Interviewer: What surface of the target does the binder cover?

Designer: It covers a largely helical patch and an adjoining loop, rich in charged and polar side chains with a few aromatics among them. The target is a DUF4325 domain-containing protein from Neisseriales, possibly just one domain of it, and the binder is an antibody Fv. All the structures and outcomes here come from computation, not measurement.

Interviewer: The target sequence is MVTISVASKVKEAYTYENGRTVFNAINNEFEKGNDVELSFDGFTVIPSSFANGCFVVLLEKYGFDRIKQNLKIIHSTKQINQMIKSRLEFENVRINQM

The starting binder is VH: QVQLQESGPGLVAPSQSLSITCTVSGFSLTLYSVNWVRQPPGKGLEWLGMIFLDGDSSYNSALKSRLSISKDNSKSQVFLKMNSLHTDDTARYYCARNLDRALDYWGQGTTLTVSS VL: DIVLTQSPASLSASVGETVTITCRASGNINGKLAWYQQKQGKSPQLLVYYASKLADGVPSRFSGSGSGTQYSLKINSLQPEDFGSYYCQHGRKGTITFGGGTKLEIK

Modelled complex:
């Protein structure tokens, strides 16, 4: 289990590109065989653009079950958790209909 | 669809350097890392190293001092360089896509012969 | 460092038989094992990942099993196209390790 701080990887958690920067960090640990704790300490909200660049890309590559088992969100807020959950659940339904 | 293809010099002399290019299509090097694997004639598979999405690399510890892996995302190319070649480096060299620590797609391989 | 030991090193069998190839890890790998088939003169092809999940397009006569340090690849009702070499593989800490291989030959 490796802890990644979002604040250590990006100054802001707004853009799709900010999301991809955090995605790259998570992905590198997954490829090393580590589970990830992702800390949102220092942030209270994220927009869908960040969630798309980080979590939707992870879902498309690894699938929903892999993310549920191997990625934990810590030091988060209700808004952040809900944004992540809603984006992943919506995209998971779309992917499974393909 | 997903394809990887290796291209290399075929024949090189001892003590020279090897440069092999893996050209990929059907996927992005910004989303998948790539591994290098070799197979000496009649022998098993030997992992050489991999390049991560951010351009960092990991190497087989026995070969690390002689290996360098790099990539160009815009050209969809991954590069293997190996210095100080020996005849023992004669092998078929493969690149392979990494998915969740398995190698789901492989190139056809390119043969390197190290001979005087 | 994880070492993978495959057995047997070679195996002869007839079409229609069921064969089992084993892979033993030097430490617990928690089911994080892949199997590959390599036909003569061809590239390896992924058969199984996460010990038991079949890769796309792999016939259902192939199955993987195991946990901890002990893993198996089973081929039911062996077909002529199934002989070749088989390798197990594990990846951890940014490195990849292959087993020594098992050569499956037709009787």
């Amino acid at each position: 289990m490796v802890t990644i701080s979002v604040a250590s990887k990006v100054k802001e958690a707004y853009t799709y590109e900010n999301g991809r920067t955090v995605f790259n960090a998570i992905n590198n640990e997954f490829e090393k065989g580590n589970d990830v704790e992702l800390s949102f300490d220092g942030f209270t909200v994220i927009p869908s653009s960040f969630a798309n660049g980080c979590f939707v890309v992870l879902l498309e590559k690894y699938g929903f079950d892999r993310i549920k088992q191997n990625l934990k969100i810590i030091h988060s807020t209700k808004q952040i958790n809900q944004m992540i959950k809603s984006r992943l659940e919506f995209e998971n339904v779309r992917i499974n209909q393909m | 669809q997903v394809q990887l293809q290796e291209s290399g010099p075929g024949l090189v002399a001892p003590s020279q350097s090897l440069s092999i290019t893996c050209t990929v299509s059907g996927f992005s090097l910004t989303l998948y890392s790539v591994n290098w694997v070799r197979q000496p004639p009649g022998k098993g598979l030997e992992w050489l190293g991999m390049i991560f999405l951010d351009g960092d690399s990991s190497y087989n510890s026995a070969l690390k001092s002689r290996l360098s892996i790099s990539k160009d995302n815009s050209k969809s190319q991954v590069f293997l360089k190996m210095n100080s070649l020996h005849t023992d480096d004669t092998a078929r060299y493969y690149c392979a896509r990494n998915l969740d620590r398995a190698l789901d797609y492989w190139g056809q391989g390119t043969t390197l012969t190290v001979s005087s | 460092d994880i070492v993978l030991t495959q057995s047997p090193a070679s195996l002869s069998a007839s079409v229609g038989e069921t064969v089992t190839i084993t892979c033993r890890a030097s430490g617990n790998i928690n089911g994080k094992l892949a199997w590959y088939q390599q036909k003569q003169g061809k590239s390896p092809q992924l058969l199984v990942y996460y010990a038991s999940k079949l890769a796309d397009g792999v016939p259902s006569r192939f199955s993987g099993s195991g946990s901890g340090t002990q893993y198996s690849l089973k081929i039911n009702s062996l077909q002529p196209e199934d002989f070749g070499s088989y390798y197990c593989q594990h990846g951890r800490k940014g490195t990849i390790t292959f087993g020594g291989g098992t050569k499956l030959e037709i009787k």

Numbering runs sequentially along each chain. H: and L: mark the antibody's heavy and light chains, and residues without a prefix are the target's. How does the first candidate, H:T30S in CDR-H1, fare?

Designer: It scores below the starting design. H:T30 hydrogen-bonds to R20 through both backbone and side chain. Serine keeps the hydroxyl but lacks the methyl, which may help orient it. The variant has no reliable placement on the target, so that remains a guess.

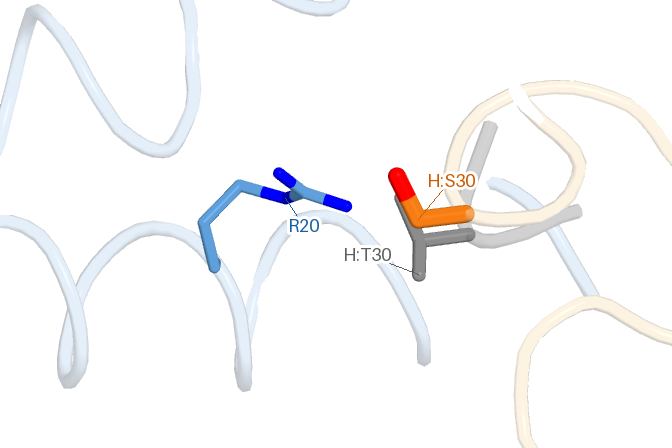
H:T30S beside R20, with the old side chain gray, the new one orange and target residues blue. Dashes in these pictures mark polar contacts in a single prediction; only those that persist from model to model count as bonds in the text.

Interviewer: What about H:F52D, in CDR-H2?

Designer: That is a predicted loss against the starting design. The phenyl ring lies against N28, E31 and K32. No dependable arrangement emerges for aspartate, but it plausibly gives up that broad contact while bringing negative charge near E31.

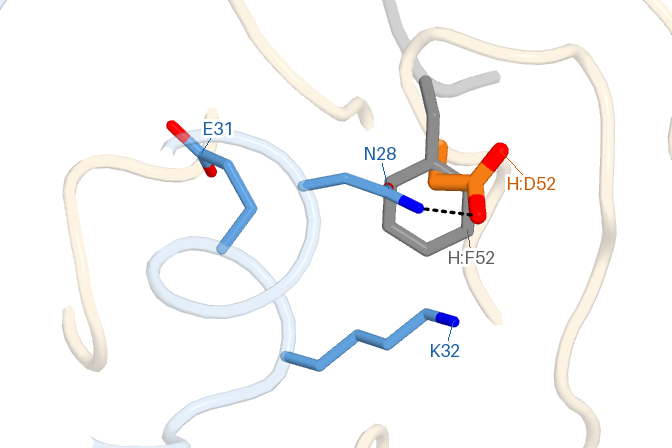
H:F52D with target residues N28, E31 and K32.

Interviewer: And H:D100N, in CDR-H3?

Designer: It is expected to be a stronger binder and becomes the current lead. The aspartate touches Y62 and forms a salt bridge with R66. Asparagine keeps the Y62 contact and trades the bridge for hydrogen bonds to N70 and the F30 backbone, probably helped by an amide's ability to donate as well as accept. The whole binder shifts too: H:T30 lets go of R20, the H:L31 backbone bonds to N27, and H:S33 rearranges its bonds with E31.

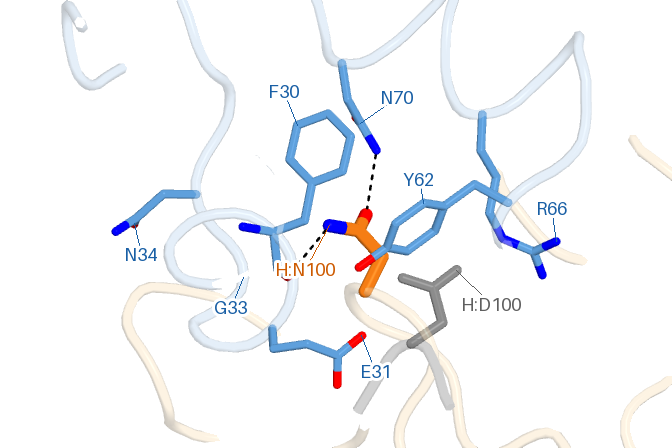
H:D100N among F30, E31, G33, N34, Y62, R66 and N70.

Interviewer: With that in place, what does H:F52L do?

Designer: It scores far below the current lead. The ring now rests against K32, and the leucine variant cannot be placed with confidence. Since both leucine and aspartate fall short, I infer that a flat ring suits the lysine's long side chain better than hydrophobicity or opposite charge alone.

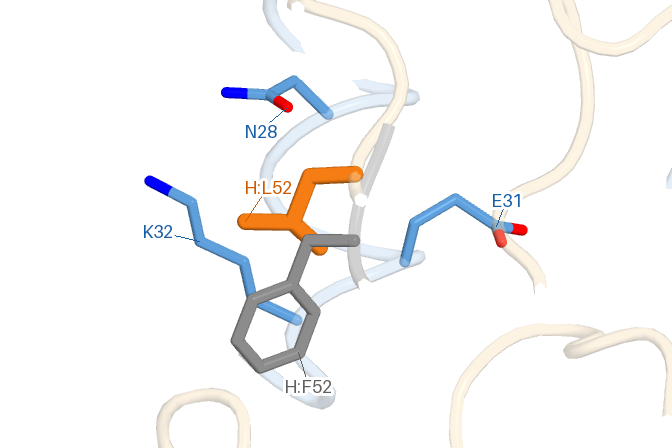
H:F52L shown with N28, E31 and K32.

Interviewer: Suppose H:S33Y is paired with L:K53Y.

Designer: The pair brings a large predicted loss. In the current lead, H:S33 hydrogen-bonds with E31 and L:K53 touches D65. A tyrosine might crowd the serine's close approach, and the other removes a positive charge beside an acid. The new geometry is uncertain, and neither substitution can be singled out.

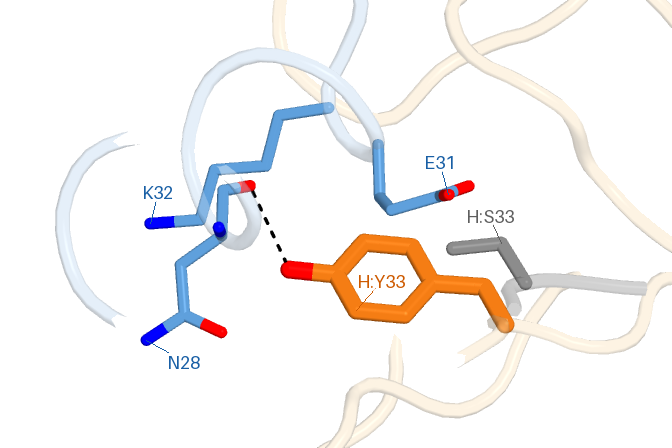
H:S33Y near N28, E31 and K32.

Interviewer: How about H:Y32R together with L:Y50F?

Designer: This candidate is expected to be a much weaker binder. H:Y32 lies against K61, where arginine would put two positive charges together. L:Y50 touches R66, Q69 and N70, and phenylalanine cannot keep its hydrogen bond to N70. Either could matter, but there is no trustworthy model of the complex to consult.

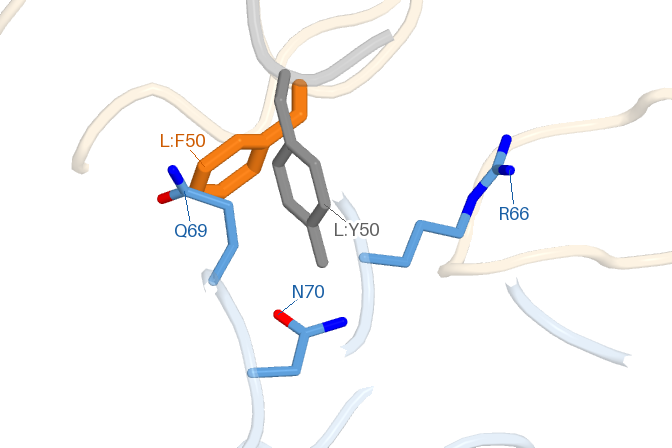
L:Y50F laid onto the earlier design's pose, with R66, Q69 and N70.

Interviewer: What happens with H:L99F, in CDR-H3?

Designer: It scores well below the current lead, which stays as it is. The leucine nestles against K61, Y62 and R66. A larger, rigid ring may not fit the way this particular design sits, though the variant's position is too uncertain to show a clash.

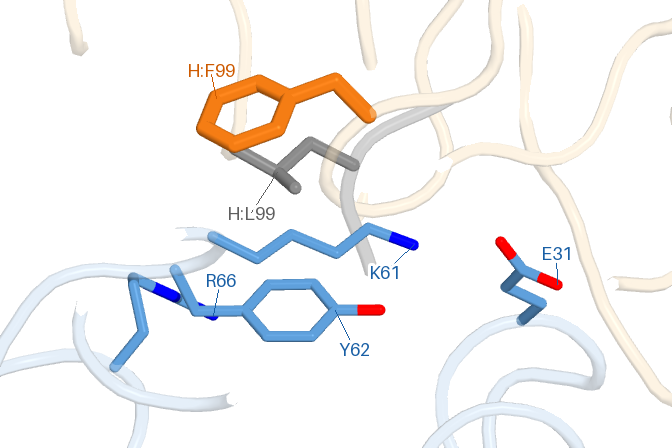
H:L99F with E31, K61, Y62 and R66.

Interviewer: Now take H:F52H with L:K93N.

Designer: They give a predicted gain, and both carry forward. Histidine keeps a flat ring against K32. L:K93 only grazes K32, G33 and N34, whereas asparagine makes a backbone-to-backbone hydrogen bond with K32 and also bonds to N34. Nearby, H:N98 takes over from H:S33 in bonding to the E31 backbone. A short amide seems well suited to this loop, but the credit belongs to the pair.

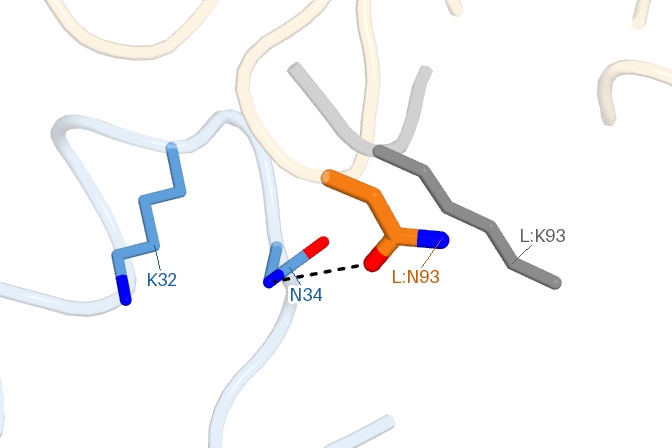
L:K93N beside K32 and N34.

Interviewer: What does H:L53G do, in CDR-H2?

Designer: The predicted loss is large. Leucine covers N27 and E31 on the helix. Glycine leaves no side chain to do so and may loosen the antibody loop, though no clear binding arrangement is available to confirm either effect.

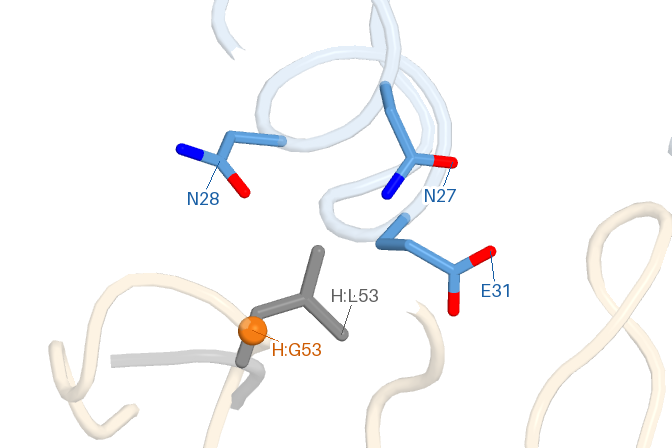
H:L53G next to N27, N28 and E31.

Interviewer: And H:L99F again, this time with H:R101E?

Designer: That candidate scores below the current lead. Phenylalanine touches K61 and Y62 but loses leucine's contact with R66. H:R101 has a salt bridge with D35 and hydrogen bonds to N70 and the G33 backbone. Glutamate gives these up, pairing with R66 but sitting close to the like-charged D35. H:N100 also loses its hold on F30, E31 and Y62. New bonds to N28 and E31 elsewhere apparently do not compensate, and the two substitutions' effects cannot be separated.

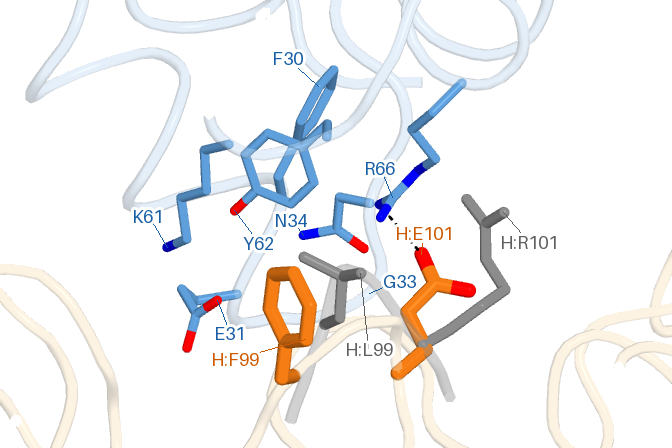
H:R101E and H:L99F with F30, E31, G33, N34, K61, Y62 and R66.

Interviewer: What about L:Y50N alone, in CDR-L2?

Designer: It is expected to bind more strongly, so it becomes the current lead. By this stage the tyrosine simply leans against Q69. Asparagine keeps that contact and adds a hydrogen bond to it. Matching amide with amide probably explains the benefit, and the ring appears dispensable here.

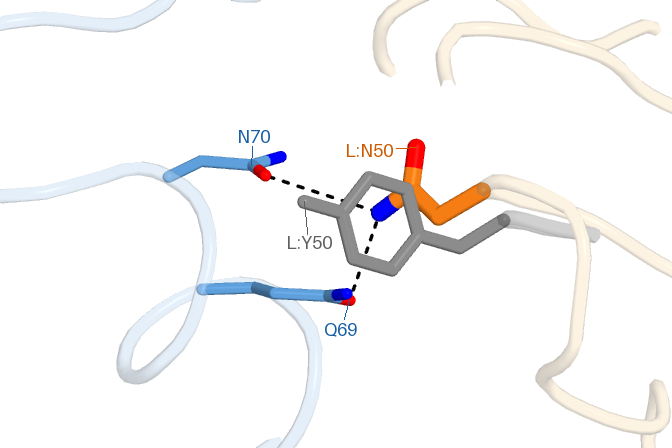
L:Y50N with Q69 and N70.

Interviewer: How do H:L53T and L:G91L fare together?

Designer: They score above the current lead, and both are kept. H:L53 touches N27 and E31; threonine stays against E31, which glycine has no side chain to do, and bonds to N28 through backbone and hydroxyl. L:G91 merely brushes G33, while leucine fills in against K32 and G33. H:S33 gains bonds to E31, although H:L99 slips away from K61 and R66, and H:N100 loses its bond to F30. Either substitution, or both, could supply the benefit.

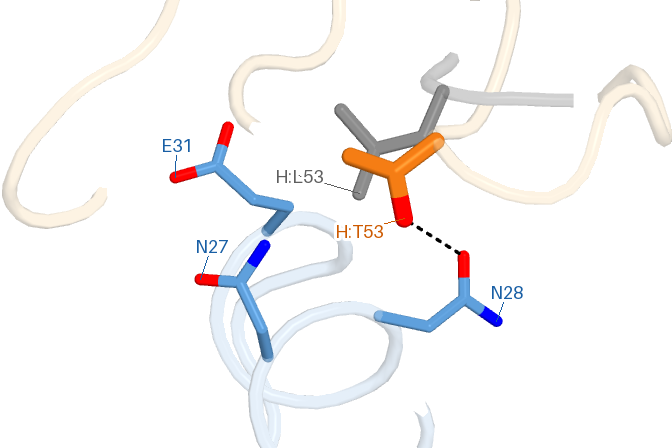
H:L53T alongside N27, N28 and E31.

Interviewer: Consider H:N100D with H:R101I.

Designer: This is expected to be a weaker binder. Aspartate turns the asparagine's hydrogen bond with R66 into a salt bridge, touches Y62 and bonds through its backbone to E31. Isoleucine removes the arginine's like-charge encounter with R66, but also its bridge to D35, and hardly reaches G33. Meanwhile H:S33 and H:N98 lose bonds to E31. Those losses may outweigh the new bridge, though neither substitution is isolated here.

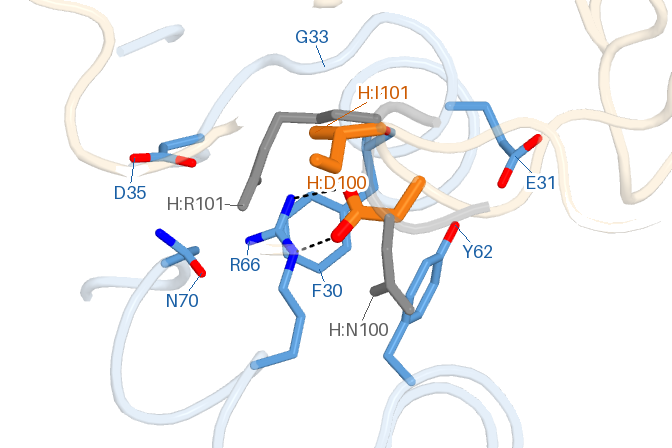
H:N100D and H:R101I among F30, E31, G33, D35, Y62, R66 and N70.

Interviewer: What does H:L99F alone do in the current lead?

Designer: This time it is a predicted gain, and it carries forward. The leucine now touches only Y62, and phenylalanine reaches both Y62 and K61. In both earlier attempts, leucine already spanned K61, Y62 and R66. My inference is that the intervening substitutions open a gap the larger ring can fill.

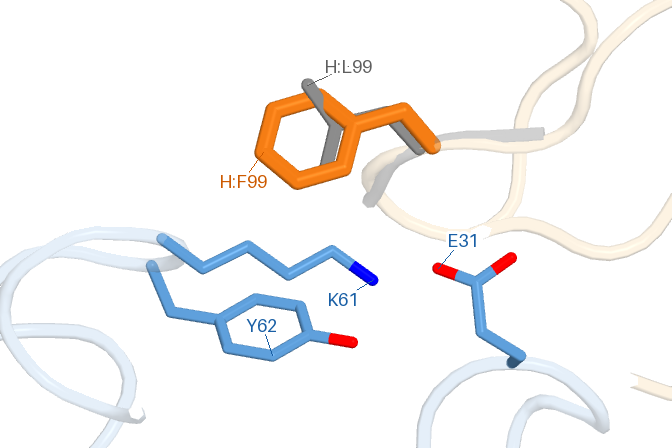
H:L99F with E31, K61 and Y62.

Interviewer: And H:S33T combined with L:G94E?

Designer: The combination scores far below the current lead. Threonine presses against E31 and keeps serine's bonds, except the one to the E31 backbone. Glutamate retains glycine's backbone bond with K32 and adds a salt bridge to it. However, H:M50 loses contact with K32, and L:N93 loses its backbone bonds to K32 and N34. Extra bulk at either position may disturb the fit, though these contacts do not fully explain so large a drop.

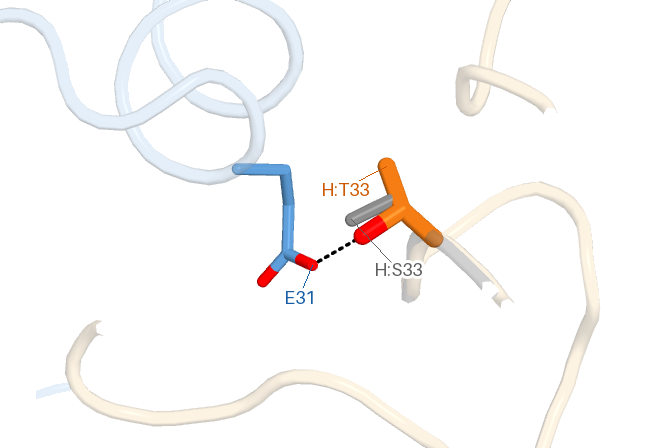
H:S33T beside E31.

Interviewer: Which design comes out best overall?

Designer: The one carrying H:F52H, H:L53T, H:L99F, H:D100N, L:Y50N, L:G91L and L:K93N. It scores far above the start and has a confidently predicted interface.

Its sequence is VH: QVQLQESGPGLVAPSQSLSITCTVSGFSLTLYSVNWVRQPPGKGLEWLGMIHTDGDSSYNSALKSRLSISKDNSKSQVFLKMNSLHTDDTARYYCARNFNRALDYWGQGTTLTVSS VL: DIVLTQSPASLSASVGETVTITCRASGNINGKLAWYQQKQGKSPQLLVYNASKLADGVPSRFSGSGSGTQYSLKINSLQPEDFGSYYCQHLRNGTITFGGGTKLEIK

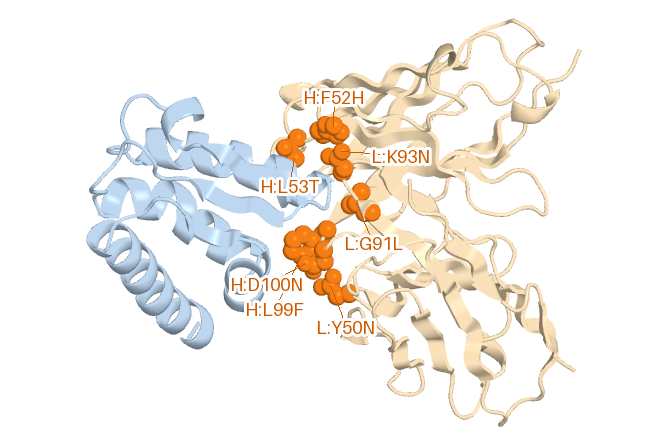
The final complex, with the target pale blue, the binder pale orange and side chains that differ from the start as orange spheres.

Interviewer: So what does this target want from a binder?

Designer: The predictions favor close hydrogen bonding along the helix end and loop from N28 to N34. Compact polar side chains serve here: H:T53 and H:D54 at N28, H:S33 and H:N98 at E31, and L:N93 at N34. K32 is surrounded by a flat ring at H:52, the nonpolar H:M50 and L:L91, and backbone bonds from L:N93 and L:G94.

Alongside, H:L31 covers F23, while the aromatics H:Y32 and H:F99 meet K61, the latter also reaching Y62 when its surroundings allow. Neutral asparagine is favored at H:100, near R66. It is also favored at L:50, although its Q69 contact does not persist in the final model. H:R101 stays despite its closeness to R66, since both candidates replacing it score lower, each with a second substitution.

The predictions argue against aspartate or leucine at H:52 and glycine at H:53, and more tentatively against enlarging H:S33 or L:G94. They also discourage chasing salt bridges at the expense of nearby hydrogen bonds: the candidates that add one to R66 or K32 all lose such bonds and score below the lead they come from.